Researcher: A tryptophan on a loop stands out at this site on the target, a Uma2 family endonuclease from Cytophagales. The binder is a nanobody.

The target sequence is: MVATEETVQTKPETPPVPSYLIYEVLNGQPVYYRGYRDVLAGKLDFNAIMGSSSLQSFLVSFIYGFILNNRDKKRYVPFTNEAGLHLEMNDNLAADIAIYEKGTFELTTKYFNTPPKIVIEVDIKADVSERPGAEMEYIAEKTQRLFDFGVEKVFWVLSKPRRVFVAIPDQDWIFTDWGNDVPIMEGCVLNVKKILEDEGIPY

The starting nanobody is: QLQLVESGGGLVQAGGSMRLSCAASRNIDFDAMGWHRQAPGKQRELVAKIYGSVPNYADSVKGRFTISRDNTKNTVYLQMNSLKVEDTAVYYCAAQDVFSPGSYWGQGTQVTVSS

The predicted pose of the binder on its target:
């Protein structure tokens, strides 16, 4: 298209990414579902990438169940099923497991608008770059954003390396093996290896 | 195996600035890199750690210290401003591989802040 300085008509080289491919919005930037490029290329339908893997689903379910059964029921309520967190106008995050103190949330048809006390993430559902270190960058960025929102502890259960990332604001953020005890909260000590073994799943 | 060599320590007056460097013997793209310090008679404590490009600071140094990394040079830096006598310590560079067991430590560099 010809433009003199007074008229410019541009044609987008690619269409904008449809909003249904947005997994979450982190620091004002859309973060897309892992595999979304294959959907855009027509190689996959969205319904092939929207769900969780069987491993991630198992881990979320049994970690949630462990917390549900062992928490101080007078103090804490755990949530799952990709709890939506509305941090501010252009920041919305998904959390695999969110733990609230009683009295700090309202049950509505909208996302949570107050911080959970504790977030537990199981693996990365988001599209991240293939470059070295990109997964750590995403984990760290999302973790810090959750702290800025008011979350007090963040855990990432990572199935590929079989590690748990443990983050508390202003403390050393550490990685520990699935075989090690990880205190989540008073009365709840998570051991991923034990969860697998109790269900007869090889570790 | 990863070897870490700190440099840049020395004597500085209170209110001054100092920059520490940590040279790594291999690519550090997958490592969380950090600085810890140990003052005489005290336990080693976190100063700063950087995960990818995301820093985390101890409360005692927030706003005064800046951690950064240059992965093309396999080097981590700690810029220390507005130094106080209580910042006097041996400063250790540390690395943790996020995908496998292992923590690595340098031998340390002395920072002495005089009044």
């Amino acid at each position: 298209m010809v433009a003199t300085e007074e008229t410019v008509q541009t044609k987008p080289e690619t269409p904008p990414v449809p909003s249904y491919l947005i997994y979450e919005v982190l620091n004002g930037q859309p973060v897309y579902y892992r595999g979304y490029r294959d959907v855009l290329a027509g190689k996959l339908d969205f319904n092939a990438i929207m769900g969780s893997s069987s491993l991630q689903s198992f881990l979320v379910s049994f970690i949630y169940g462990f917390i549900l059964n062992n928490r101080d029921k007078k103090r804490y309520v755990p949530f799952t099923n990709e709890a939506g967190l509305h941090l501010e106008m252009n920041d919305n995050l998904a959390a695999d497991i969110a733990i609230y103190e009683k009295g700090t949330f309202e049950l509505t048809t909208k996302y949570f608008n107050t911080p959970p006390k504790i977030v537990i993430e199981v693996d990365i559902k988001a599209d991240v770059s293939e470059r070295p270190g990109a997964e750590m960058e995403y984990i760290a960025e999302k973790t810090q954003r959750l702290f800025d929102f008011g979350v007090e502890k963040v855990f990432w259960v990572l199935s590929k390396p079989r590690r748990v990332f443990v983050a508390i604001p202003d403390q050393d953020w550490i990685f520990t093996d699935w075989g090690n005890d990880v205190p989540i909260m008073e009365g709840c000590v998570l051991n991923v290896k034990k969860i697998l073994e109790d269900e007869g799943i090889p570790y | 195996q990863l070897q870490l060599v700190e440099s840049g320590g020395g004597l500085v007056q209170a209110g001054g600035s100092m920059r520490l460097s940590c040279a790594a013997s291999r690519n550090i793209d997958f490592d969380a890199m950090g600085w810890h310090r140990q003052a005489p008679g005290k336990q080693r404590e976190l100063v700063a750690k950087i995960y990818g490009s995301v820093p985390n600071y101890a409360d005692s140094v927030k706003g005064r210290f800046t951690i950064s990394r240059d992965n093309t040079k396999n080097t981590v830096y700690l810029q220390m401003n507005s130094l106080k006598v209580e910042d006097t310590a041996v400063y250790y560079c540390a690395a943790q591989d996020v995908f496998s067991p292992g923590s690595y430590w340098g031998q340390g560099t002395q920072v002495t802040v005089s009044s």

Modeller: All structures and outcomes here are predicted rather than measured, and real binding may differ. Numbering is sequential along each chain, so that tryptophan is W173, and every residue numbered above 115 is the target's. Each swap is made in the template, the best binder so far.

Researcher: Take S53T+S100E. In CDR2, S53 hydrogen-bonds to target E137, and in CDR3 the S100 backbone bonds to R163. Is this mutant predicted to weaken or strengthen the association?

Modeller: To weaken it greatly. No reliable pose emerges, and the effects of the two swaps cannot be separated.

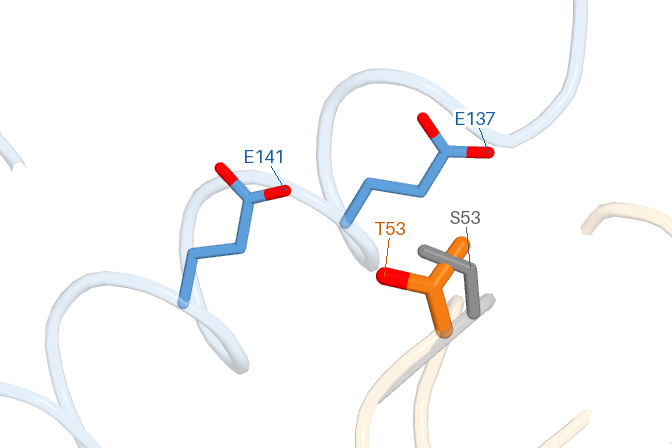
S53T is shown near target E137 and E141, with the old side chain gray, the new one orange and target residues blue. Only one of the repeated predictions is pictured each time, with dashes for its possible hydrogen bonds; a bond that most other predictions lack is treated as absent in the text.

Researcher: What would you expect from S53Y alone, at that same E137 contact?

Modeller: Probably much weaker binding. The nanobody cannot be placed with confidence, perhaps because a ring does not fit where serine approaches E137.

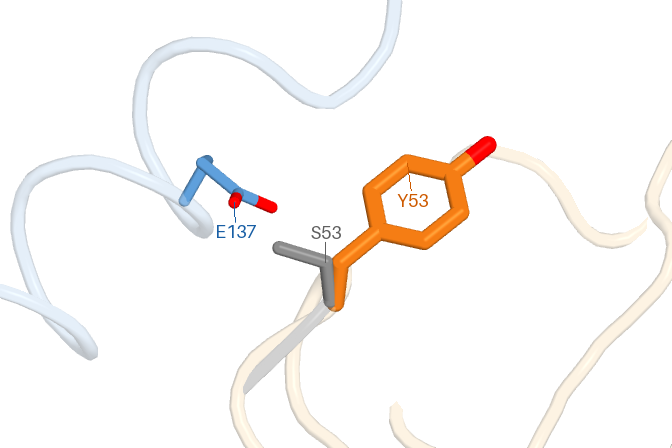
S53Y is laid onto the earlier pose beside target E137.

Researcher: V98 in CDR3 rests against target M136 and F175. Would V98I give a stronger or weaker predicted binder?

Modeller: Stronger, and it becomes the template. I98 keeps F175, gives up M136 and makes a backbone hydrogen bond to R163. A slightly larger hydrophobic side chain may seat the loop better on this nonpolar patch.

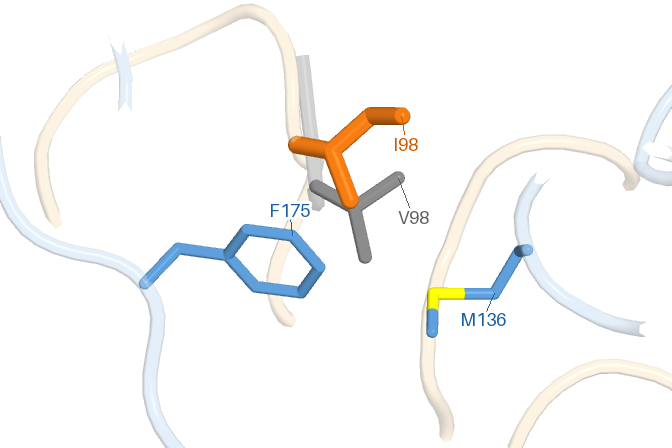
V98I is shown with target M136 and F175.

Researcher: F30 in CDR1 lies against target P132, while G52 in CDR2 grazes M136 and E137. Does F30L+G52N weaken or strengthen the modelled association?

Modeller: It weakens it sharply, leaving no dependable pose. Losing the ring against proline or crowding the glycine position could each be responsible.

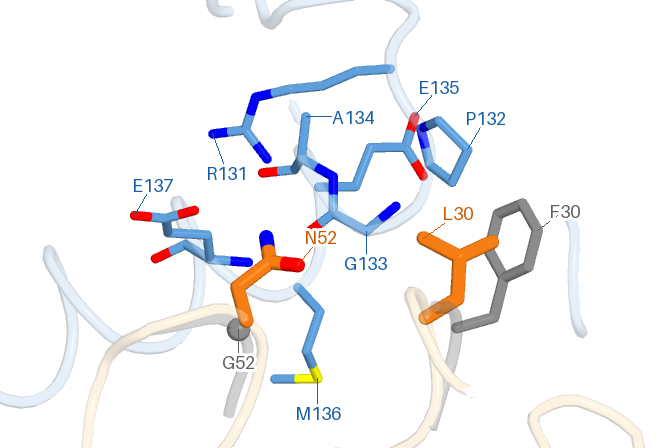
F30L+G52N is laid onto the earlier pose near target P132, M136 and E137.

Researcher: D97 in CDR3 only brushes target R163. What do you expect D97W to do?

Modeller: Probably weaken binding a great deal. The pose becomes uncertain, so I can only suggest that the bulky indole disturbs CDR3.

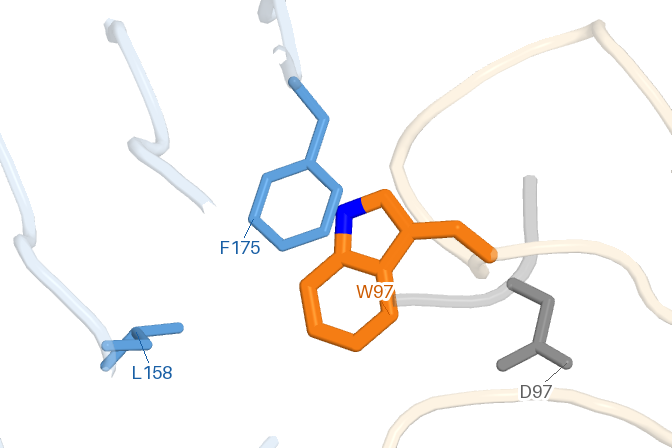
D97W is shown with target L158 and F175.

Researcher: G102, also in CDR3, has no consistent target contact. Would you call G102W stronger or weaker?

Modeller: Far weaker in the prediction, with no settled pose. No lost contact explains it, though the loop may need glycine's flexibility or small size.

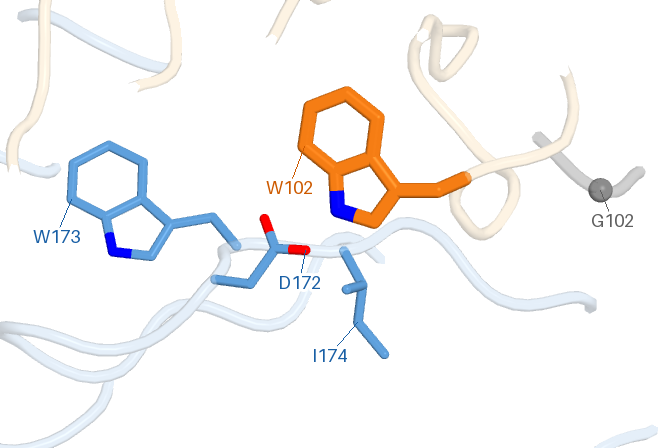
G102W is laid onto the earlier pose with target D172, W173 and I174.

Researcher: Does G52R, at the glycine skimming target M136 and E137, weaken or strengthen the computed association?

Modeller: It weakens it severely, and the placement is unreliable. Both mutants that add a side chain here fare badly, suggesting tight space or a turn that needs glycine.

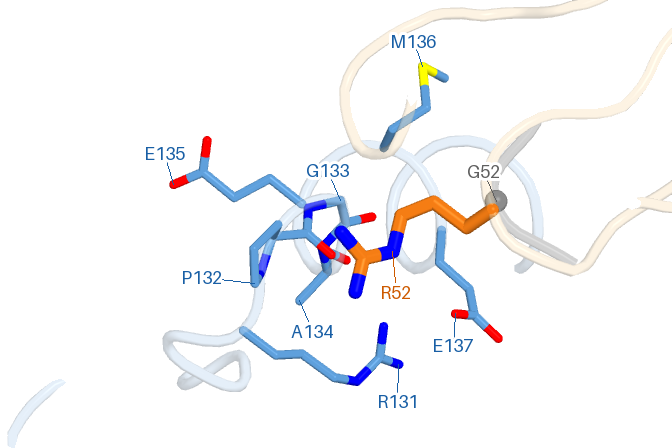
G52R is laid onto the earlier pose along target R131 through E137.

Researcher: What would you expect from D97N, at the aspartate just reaching target R163?

Modeller: Probably much stronger binding, and this is the new template. N97 still hardly meets R163, but binder Q96 gains contact with I174, and I98 with L158. Removing the charge while keeping the size may help CDR3 settle against the target's strands.

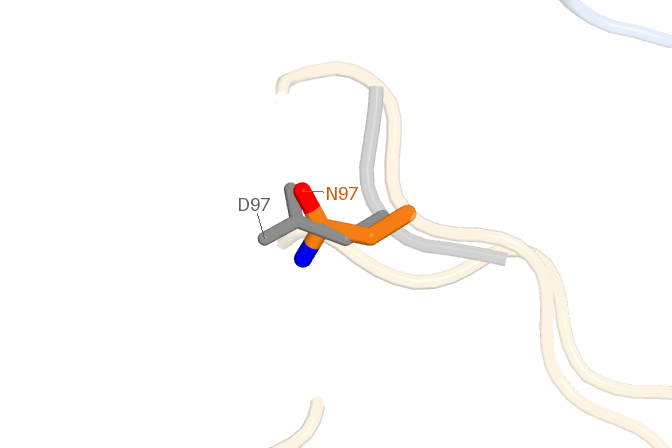
D97N is shown with no target residue close enough to be drawn.

Researcher: D29 in CDR1 leans on target P132. Would D29E be stronger or weaker?

Modeller: Weaker, by prediction. E29 still meets P132, but the Q96 contact with I174 and the I98 contact with L158 disappear. The longer side chain may shift how the binder sits.

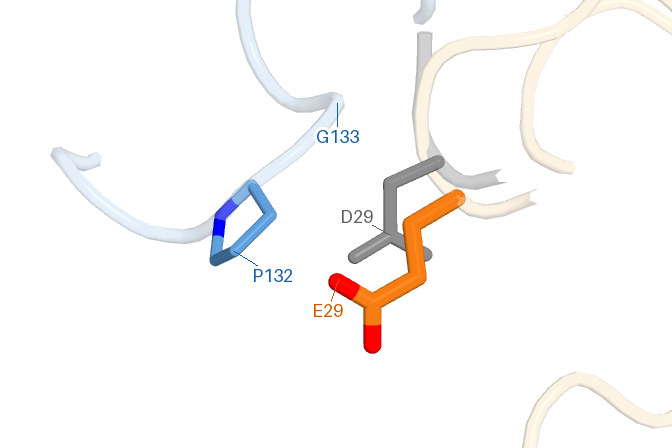
D29E is shown with target P132 and G133.

Researcher: I98 touches target L158 and F175, and its backbone bonds to R163. Does I98L weaken or strengthen the predicted association?

Modeller: It does neither appreciably, so the template keeps isoleucine. L98 retains only F175, which suggests that covering this ring with a side chain larger than valine matters more than the other contacts.

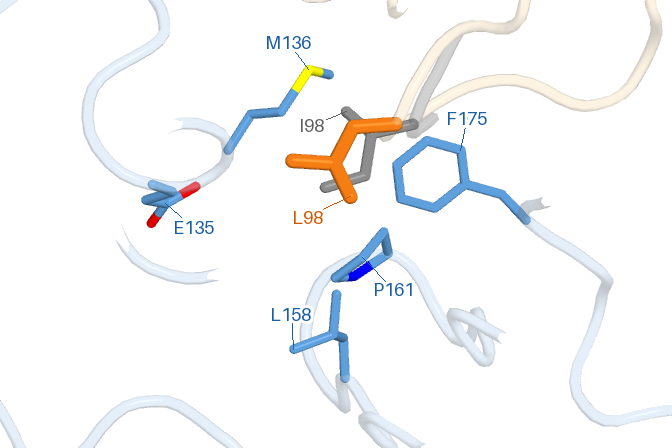
I98L is shown near target M136, L158 and F175.

Researcher: N56 in CDR2 bonds to the target's Q171 backbone and lies against W173. What do you expect of N56F?

Modeller: Probably much weaker binding. F56 finds no lasting contact and Q96 loses I174, although binder K49 gains packing against D172. Phenylalanine's side chain cannot donate a hydrogen bond, which likely accounts for some of the loss.

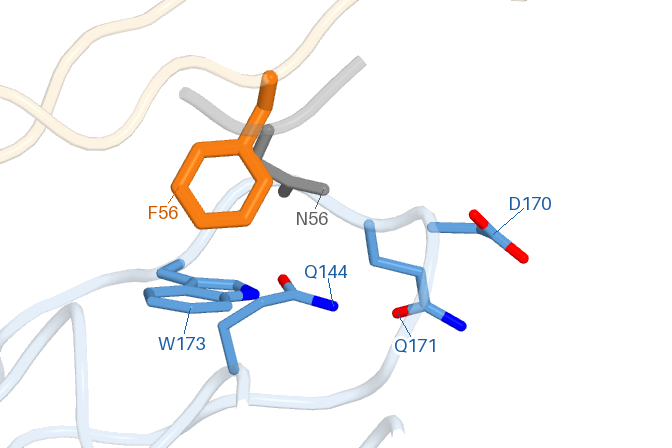
N56F is shown with target Q144, D170, Q171 and W173.

Researcher: D31 in CDR1 makes glancing contact with target M136. Would D31S be a stronger or weaker binder?

Modeller: Weaker, as modelled. S31 touches M136 just as lightly, but binder Y51 loses its packing there. The aspartate may support the interface indirectly.

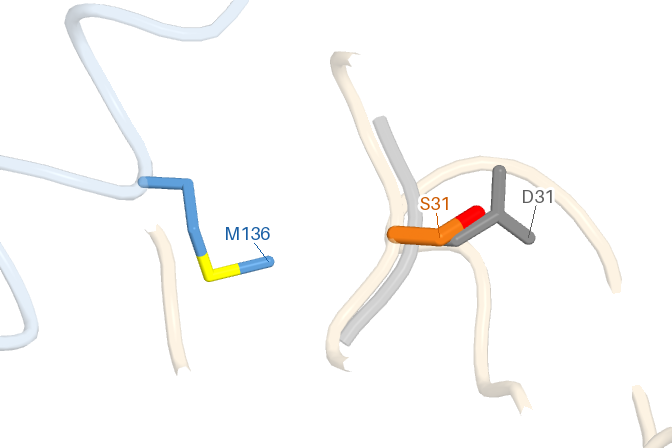
D31S is shown beside target M136.

Researcher: In CDR2, V54 sits on target A140 and E141, and Y57 brushes D170. Does V54I+Y57H weaken or strengthen the computed association?

Modeller: It weakens it. I54 keeps the same partners, while H57 has no regular contact. That small difference explains little, and either swap could be the cause.

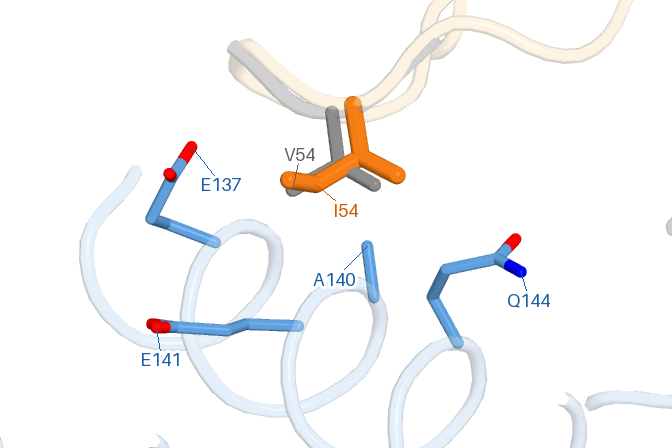
V54I is shown with target E137, A140, E141 and Q144.

Researcher: What would you expect from D31Y, at the aspartate on the fringe of target M136?

Modeller: Probably far weaker binding, with no trustworthy pose. Both a small and a large replacement lose ground, so aspartate's charge or shape may help organize CDR1.

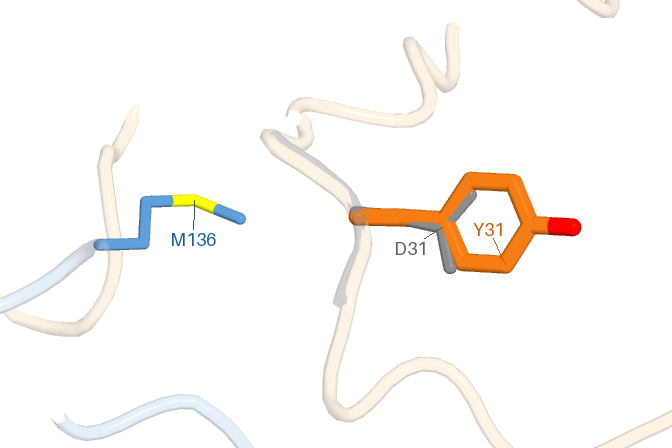
D31Y is laid onto the earlier pose beside target M136.

Researcher: Y51 in CDR2 nestles among target M136, A140, F165 and W173 and bonds to the W173 backbone. I98 meets L158, F175 and R163. Would Y51F+I98L be stronger or weaker?

Modeller: Much weaker, in the prediction. F51 adds I139 and F175 but loses the hydrogen bond, and L98 trades L158 for M136. Elsewhere in the binder, A32 gains F175, L46 loses D172, V54 loses E141, and K49 loses its bond to the W173 backbone. Since I98L alone is about neutral, I suspect the missing hydroxyl, though the swaps may interact.

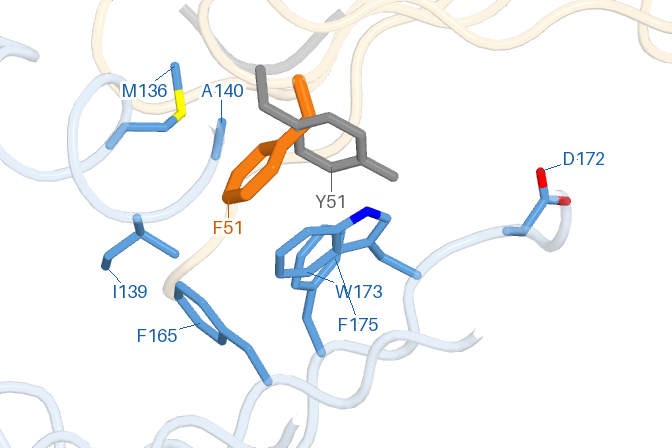
Y51F is shown among target M136, I139, A140, F165, W173 and F175.

Researcher: D29 touches target P132, while Q96 in CDR3 lies along I174 and F175 and bonds to the F175 backbone. Does D29H+Q96M weaken or strengthen the modelled association?

Modeller: It weakens it greatly, and no pose is convincing. Methionine cannot reproduce glutamine's hydrogen bonding, but the histidine may also contribute.

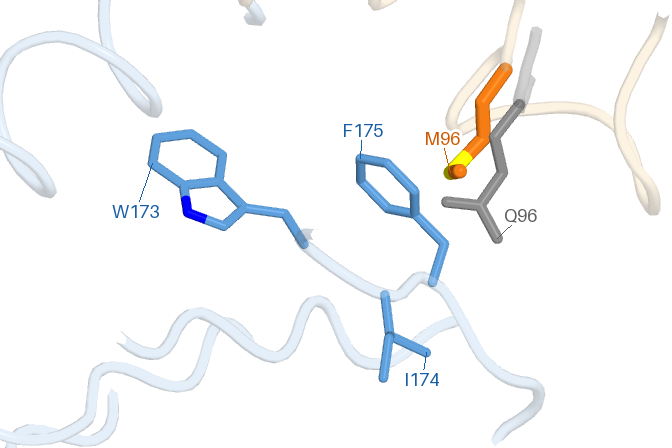
Q96M is shown with target W173, I174 and F175.

Researcher: Y51 and N56 both touch target W173, and they bond to the backbone at W173 and Q171 respectively. What do you expect Y51F+N56R to do?

Modeller: Probably strengthen binding, so it becomes the template. F51 keeps the ring's packing without the hydrogen bond, and R56 keeps both of asparagine's contacts. Binder V54 gains E137, while framework K62 loses its salt bridge to D170. Arginine may suit this acidic loop because it can lie along the tryptophan while donating a hydrogen bond.

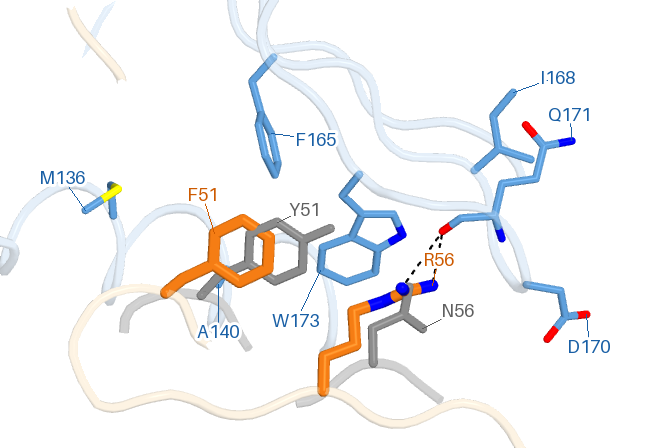
Y51F+N56R is shown near target M136, F165, Q171 and W173.

Researcher: R56 now holds the target's Q171 backbone and W173. Would R56N be stronger or weaker?

Modeller: Far weaker, by prediction. N56 bonds to Q144 instead. Binder K49 loses its salt bridge to D172, D29 loses P132 and V54 loses E137, despite new packing of F30 on G133, K49 on W173 and F51 on I139. This isolates arginine's value alongside F51, where its reach may keep the target loop engaged.

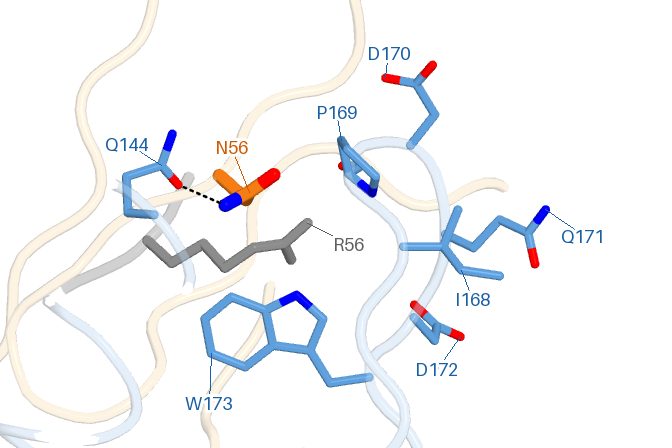
R56N is shown near target Q144, Q171, D172 and W173.

Researcher: Which design ranks best overall?

Modeller: The one carrying Y51F+N56R+D97N+V98I. It has a confidently modelled interface and is predicted to bind far better than the start.

Its sequence is: QLQLVESGGGLVQAGGSMRLSCAASRNIDFDAMGWHRQAPGKQRELVAKIFGSVPRYADSVKGRFTISRDNTKNTVYLQMNSLKVEDTAVYYCAAQNIFSPGSYWGQGTQVTVSS

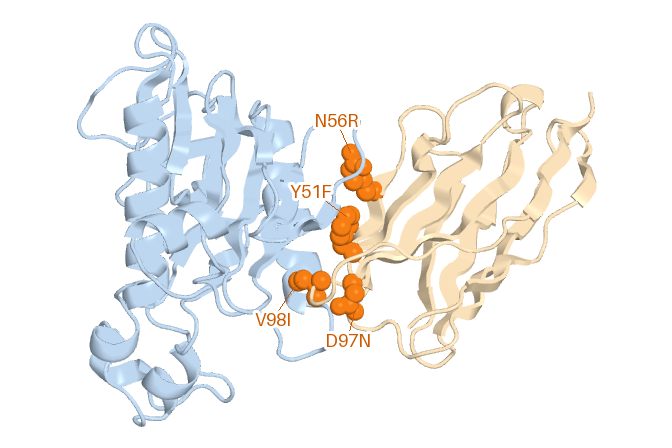
The final complex is shown with the target pale blue, the binder pale orange and the side chains that differ from the start as orange spheres.

Researcher: What does this target want from a binder?

Modeller: The predictions favor hydrophobic packing bordered by hydrogen bonds to the target's backbone. In CDR2, that means an aromatic ring at 51 among M136, A140, F165 and W173, and a donor at 56 reaching Q171, with arginine preferred when 51 is phenylalanine. In CDR3, they favor neutral asparagine at 97 and isoleucine or leucine at 98 over F175. The best design also keeps K49 paired with D172, Q96 bonded to F175, S53 bonded to E137 and F30 against P132, though their individual contributions are less certain.

The predictions disfavor replacing binder G52, D29 or D31, and putting large rings at 53, 56, 97 or 102. Several of those positions hardly touch the target, so a sparse contact does not make a residue free to change.